Engineer: The target is methylated-DNA--[protein]-cysteine S-methyltransferase from Gammaproteobacteria.

Target sequence: MDDEFAQQLYAWLAQVPAGHVVTYGQLAALIGRPQGARWVGHRLSRLPPGSGLPWHRVVNASGRSSLPLDKGGSNRQLRLLQREGVVATAGRVSLKRYRWQP

Starting nanobody, numbered sequentially: EVQLVESGGGLVQPGGSLTLSCAASGSTSRILMMAWYRQAPGKKRELVAGIFSRGVTIYMDSVKGRFTISRDNAKNSVYLQMNSLRAEDTAVYYCTALLRIPGRLRLIIYWGQGTLVTVSS

Computed backbone of the complex, before any changes:
Amino acid sequence: MDDEFAQQLYAWLAQVPAGHVVTYGQLAALIGRPQGARWVGHRLSRLPPGSGLPWHRVVNASGRSSLPLDKGGSNRQLRLLQREGVVATAGRVSLKRYRWQP
Amino acid sequence: EVQLVESGGGLVQPGGSLTLSCAASGSTSRILMMAWYRQAPGKKRELVAGIFSRGVTIYMDSVKGRFTISRDNAKNSVYLQMNSLRAEDTAVYYCTALLRIPGRLRLIIYWGQGTLVTVSS
Repeated sequence: MDDEFAQQLYAWLAQVPAGHVVTYGQLAALIGRPQGARWVGHRLSRLPPGSGLPWHRVVNASGRSSLPLDKGGSNRQLRLLQREGVVATAGRVSLKRYRWQP
Repeated sequence: EVQLVESGGGLVQPGGSLTLSCAASGSTSRILMMAWYRQAPGKKRELVAGIFSRGVTIYMDSVKGRFTISRDNAKNSVYLQMNSLRAEDTAVYYCTALLRIPGRLRLIIYWGQGTLVTVSS
């Protein structure tokens, strides 16, 4: 059951185009688990580094990185987004402008 | 409206290799992802490996480095090359295809009938 939700999560994530973002809650709703944003975040944090899935296109409901503030993760995500034309202002990506609506 | 036929299962010694095949037919143009699951006796089915239409792959940790999933788009087929097999890899392996149906928000999973892999000395 959880692996079937994960398969759907990965399939939806793989479809997010460059130049767009989605939220954890949006992915949770797309896989039929609308209250599962935390589960989505946990599952994505366990993706292998070389998976090739566009994890960097996933932001929180405020348009910010939820990667550990730490240690460069948030900065790397925002740089990847910038290379795709998604501009952050003060660490926030405009969901009005960039959210993917499949 | 997608049929999946697995083949290639059998008995193999520990350390051996085996290749599973899965042929898809029917409405295959909507397939977003094909994947292999496995179910060992008394255990839940678990996702083993997946491959997306664009070629990105994912693997469960216990098989990474030993198993390789690949696809032949001309044949609408996916393969699972299994190397360095262990007794704990013994399971029924199921091919799956995940499709997006127009007008629906949910993805639909189709399952094959399964092929048995037994790893035993």

Analyst: Every structure and binding effect here is a computational prediction, not a measurement.

Engineer: How does R100V, in the binder's CDR3, affect the bound state?

Analyst: It is predicted to destabilise it. Arg100 lies against target Trp12, whereas valine only grazes target Gln15. Arginine's reach probably helps cover the indole ring, though other contacts also shift. The starting design remains the incumbent.

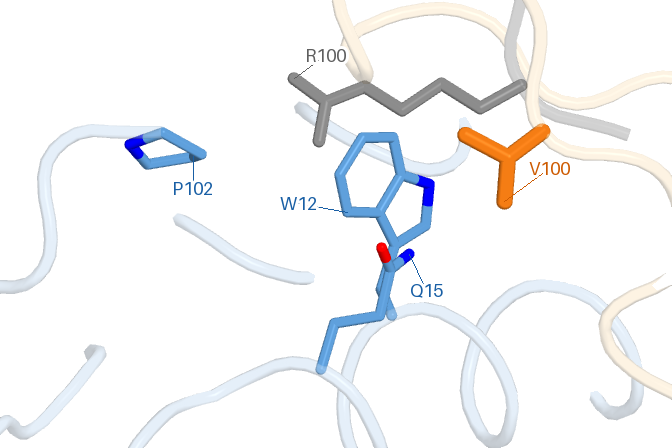
R100V, with the old side chain gray, the new one orange, and target Trp12, Gln15 and Pro102 blue. Each close-up shows one of several predicted models, with close polar atoms joined by dashes; a bond that most other predictions lack is treated as absent in the text.

Engineer: What is the expected effect of L107M, also in CDR3?

Analyst: It is expected to enhance binding, and becomes the incumbent. Methionine keeps leucine's contacts with target Gln8 and Trp12 and adds Ala11. Binder Leu105 gains target Trp12, Leu30 and Pro102, while binder Leu32 leaves target Gln15. A flexible, unbranched side chain may let the loop settle against the helix.

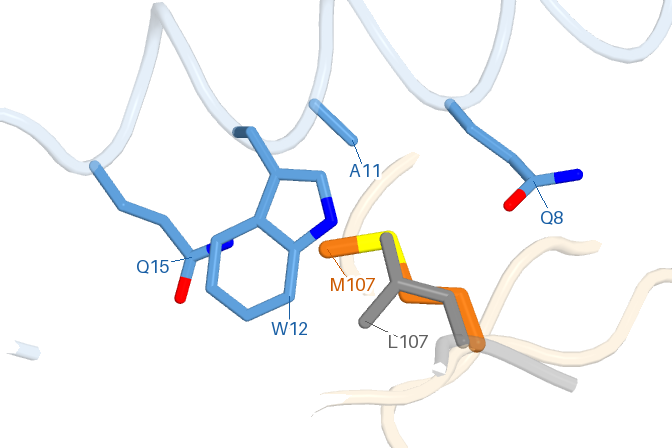
L107M with target Gln8, Ala11, Trp12 and Gln15.

Engineer: How does binding shift, if at all, with M107V?

Analyst: Sharply downward, in the prediction. No reliable bound arrangement emerges. Short, branched valine may be unable to span target Gln8, Ala11 and Trp12 as methionine does.

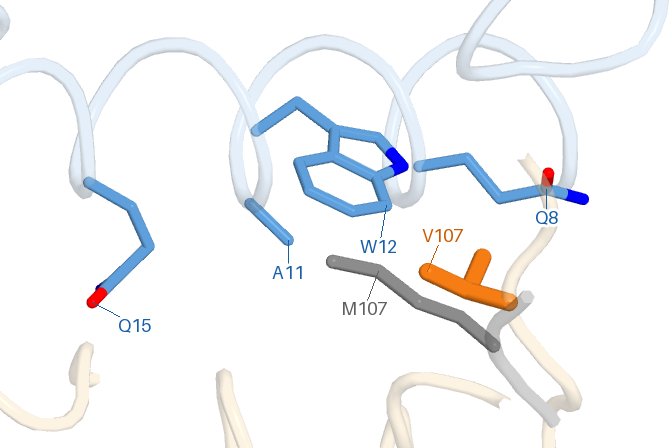
M107V with target Gln8, Ala11, Trp12 and Gln15.

Engineer: Say we make M107E. Gain, loss or no real change?

Analyst: A large predicted loss, again without a trustworthy placement. Glutamate has roughly methionine's length, but burying its charge beside target Ala11 and Trp12 is probably costly. Met107 stays.

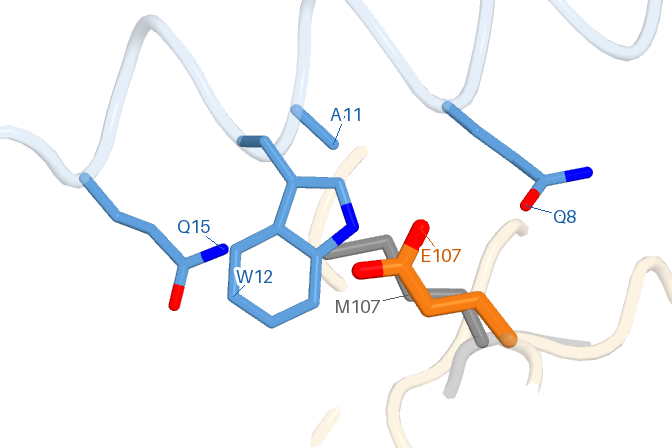
M107E laid onto the earlier design's pose, with target Gln8, Ala11, Trp12 and Gln15.

Engineer: Is S53R, in CDR2, expected to increase affinity?

Analyst: No; essentially no change is expected. Neither serine nor the longer, charged arginine holds a lasting contact with the target. The incumbent keeps Ser53.

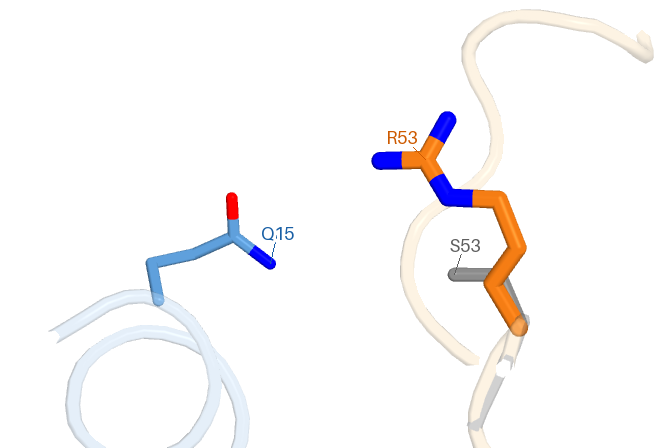
S53R with target Gln15.

Engineer: What does I109T, in CDR3, do to the bound state?

Analyst: The modelled complex is destabilised. Ile109 rests against target Glu4, presumably along its nonpolar stem, and the smaller, more polar threonine loses that contact.

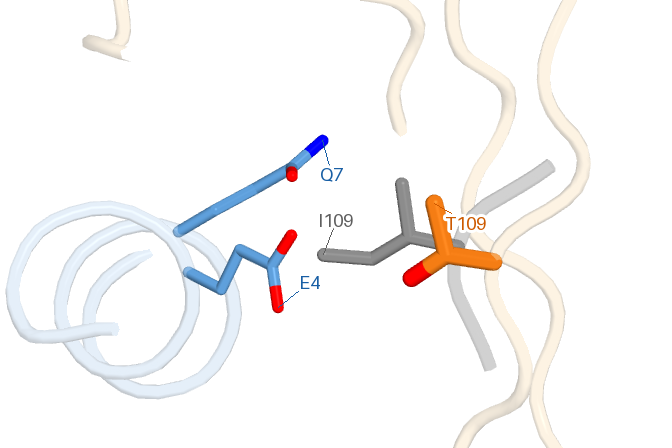
I109T with target Glu4 and Gln7.

Engineer: What effect should I expect from I109Y?

Analyst: It is expected to diminish binding. Tyrosine keeps the contact with target Glu4, hydrogen-bonds to its backbone and reaches Gln7 and Gln8. Those added contacts don't explain the decline. Ile109 stays.

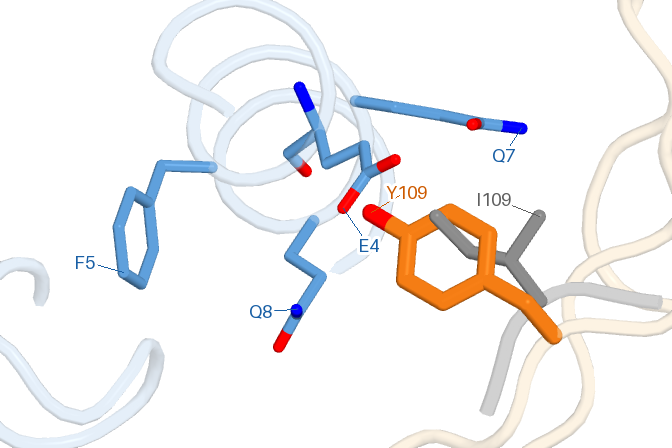
I109Y with target Glu4, Phe5, Gln7 and Gln8.

Engineer: Does binding shift with L98N, in CDR3?

Analyst: Predicted binding falls steeply, and the binder cannot be placed with confidence. Leu98 sits against target Gln7, Gln8 and Ala11. Asparagine is similar in size, so its polar amide probably suits this sheltered spot poorly.

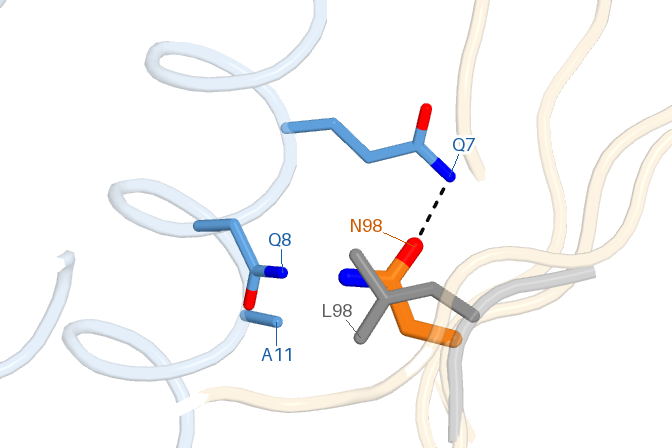
L98N with target Gln7, Gln8 and Ala11.

Engineer: Take R106K, in the same loop. Gain, loss or neither?

Analyst: A predicted gain, and Lys106 joins Met107 in the incumbent. Arginine and lysine are both positive and both merely brush target Trp12, so the contacts leave the improvement unexplained.

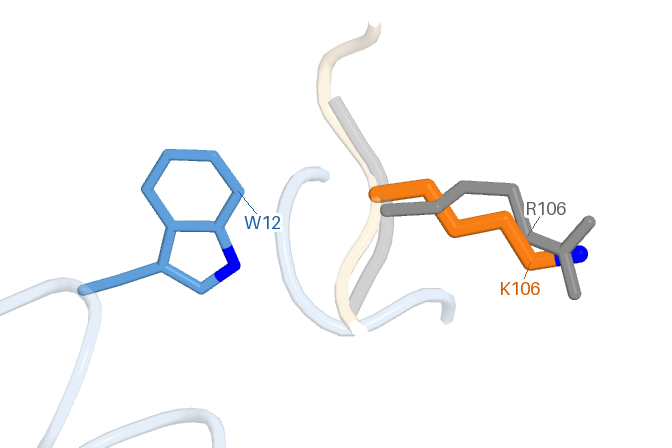
R106K with target Trp12.

Engineer: Should R54N, in CDR2, raise affinity?

Analyst: No; it is expected to stay about level. Neither residue engages the target consistently, which may be why removing the charge matters so little. Arg54 stays.

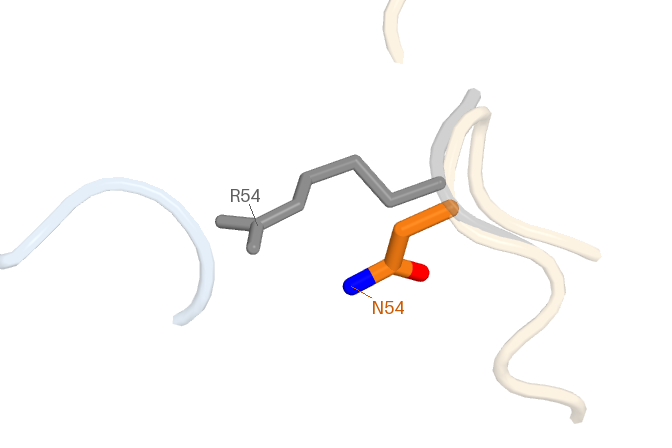
R54N, with no target residue close enough to draw.

Engineer: How does I109T affect the bound state with Lys106 present?

Analyst: It is predicted to destabilise it, as in the earlier round. Threonine again loses target Glu4. Binder Leu98 also leaves target Ala11, and binder Leu32 regaining target Gln15 apparently doesn't compensate.

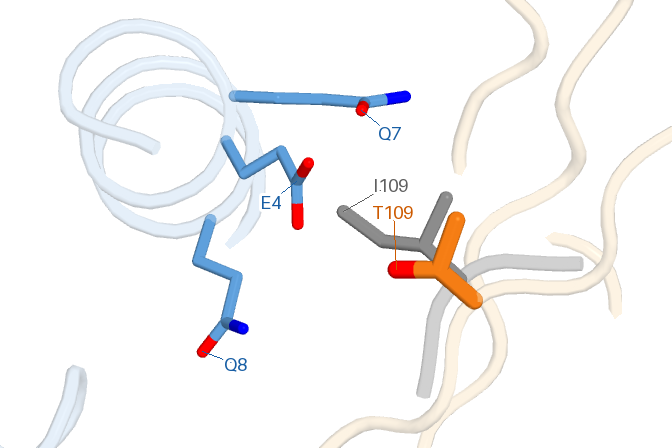
I109T with target Glu4, Gln7 and Gln8.

Engineer: What is the expected effect of L105P, in CDR3?

Analyst: It is expected to diminish binding greatly. Leu105 nestles against target Trp12, Leu30 and Pro102, while proline only skims the first two. Binder Leu98 loses target Ala11 as well. Proline probably covers this hydrophobic patch poorly, and its constrained backbone may reshape the loop.

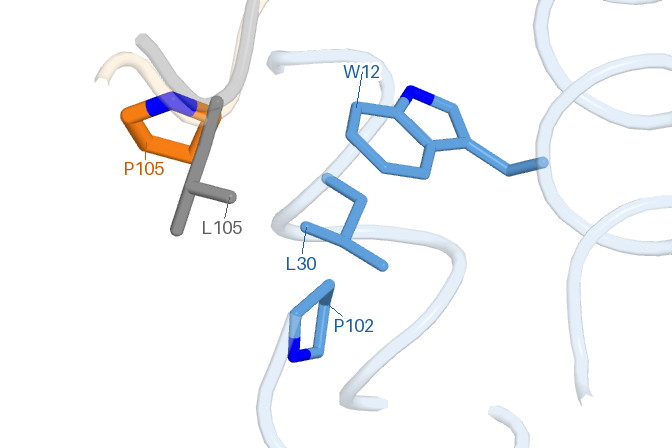
L105P with target Trp12, Leu30 and Pro102.

Engineer: Which way, if either, does binding move with F52I, in CDR2?

Analyst: Upward, by prediction, so Ile52 enters the incumbent. Phenylalanine meets target Tyr10, Ala11, Ala14 and Leu53. Isoleucine keeps only Tyr10 and Ala14, but binder Met33 now reaches that tyrosine too. The smaller hydrophobic residue may give its neighbours room to fit.

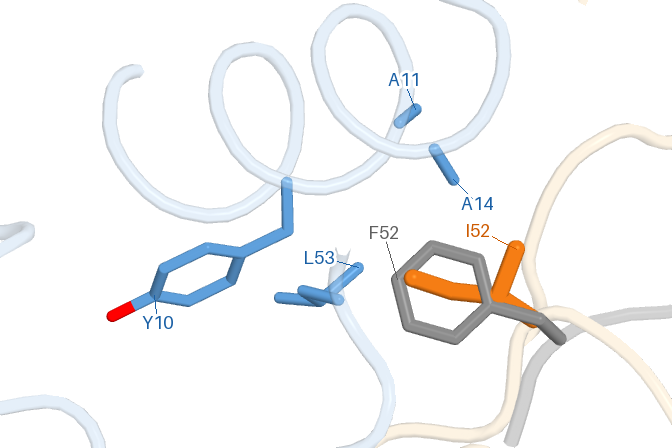
F52I with target Tyr10, Ala11, Ala14 and Leu53.

Engineer: Suppose we put I58P into CDR2. Gain, loss or no real change?

Analyst: A computed loss. Proline keeps target Tyr10 but trades Leu53 for the target's Leu47 and Pro48. Although binder Thr57 gains target Tyr10, binder Ile52 loses target Tyr10 and Ala14, and binder Val56 loses target Gly52. That suggests proline displaces the loop.

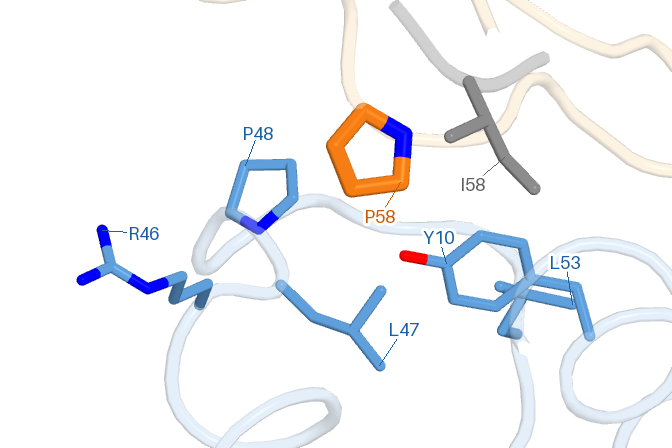
I58P with target Tyr10, Arg46, Leu47, Pro48 and Leu53.

Engineer: Is I109H expected to increase affinity?

Analyst: No; a decrease is expected. Histidine retains target Glu4, adds Gln8 and hydrogen-bonds to Gln7, while binder Leu98 loses target Ala11. Taken with threonine and tyrosine, this suggests that an aliphatic fit matters more here than added hydrogen bonds.

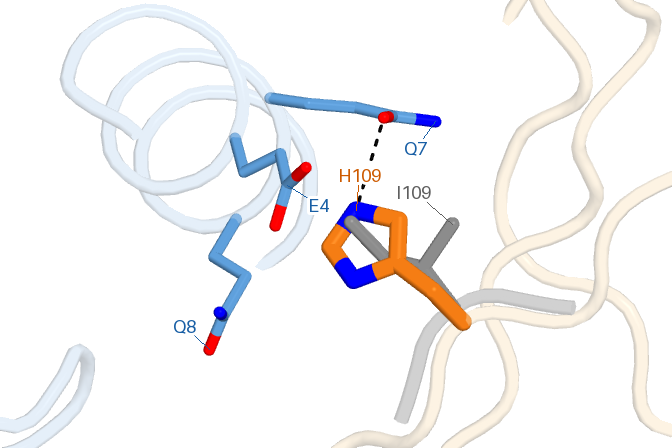
I109H with target Glu4, Gln7 and Gln8.

Engineer: How would you characterise the impact of M33Y, in CDR1?

Analyst: The modelled bound state is strongly destabilised. Tyrosine meets target Gln7, Tyr10 and Ala11 just as methionine does, but binder Leu98 loses target Ala11. The rigid ring may crowd the site, though the contacts hardly explain so large a drop.

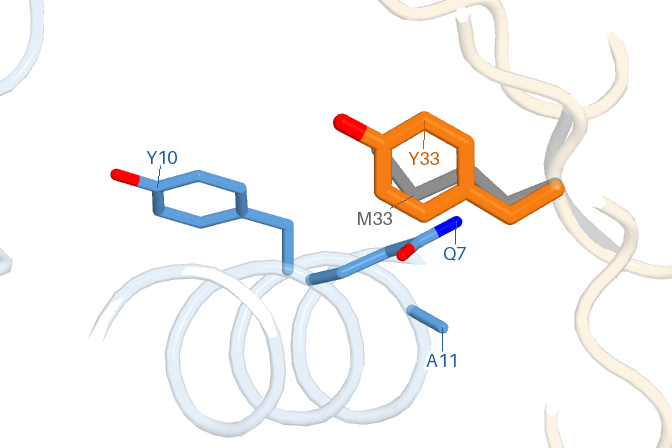
M33Y with target Gln7, Tyr10 and Ala11.

Engineer: Which design ranks best overall?

Analyst: The one carrying L107M+R106K+F52I. Its predicted binding is far better than the starting design's, and its interface is modelled with confidence.

Final sequence: EVQLVESGGGLVQPGGSLTLSCAASGSTSRILMMAWYRQAPGKKRELVAGIISRGVTIYMDSVKGRFTISRDNAKNSVYLQMNSLRAEDTAVYYCTALLRIPGRLKMIIYWGQGTLVTVSS

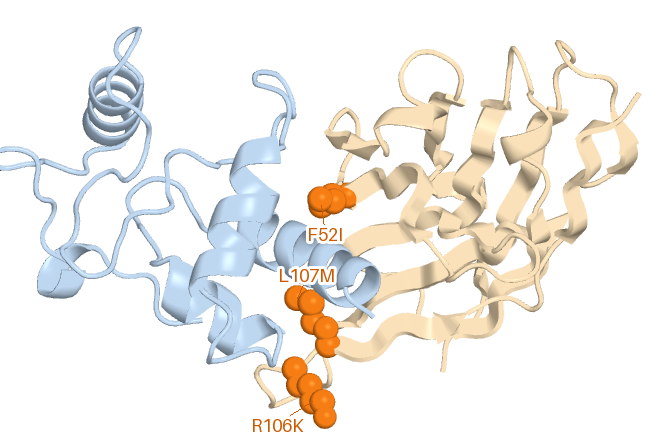
The whole final complex, target pale blue and binder pale orange, with side chains that differ from the start as orange spheres.

Engineer: What does this target want from a binder?

Analyst: The predictions favour nonpolar cover along the target's helix from Asp3 to Gln15, with polar anchors at one end. There, binder Tyr37 and Leu47 hydrogen-bond to target Asp3, and binder Tyr37 and Thr96 to target Gln7, though no round varies them.

In CDR3, they favour Leu98 and flexible Met107 over target Ala11, long Arg100 against target Trp12, Leu105 on the hydrophobic patch around that tryptophan, and Ile109 beside target Glu4. Lysine is preferred to arginine at binder position 106, for no evident reason. Around target Tyr10, they favour the binder's nonaromatic, hydrophobic Met33, Ile52 and Ile58.

On the binder, they disfavour valine at 100 or 107, polar replacements at 98, 107 or 109, aromatic rings at 33, 52 or 109, and proline at 58 or 105. The changes at 53 and 54 make little difference, and extra contacts alone do not ensure better predicted binding.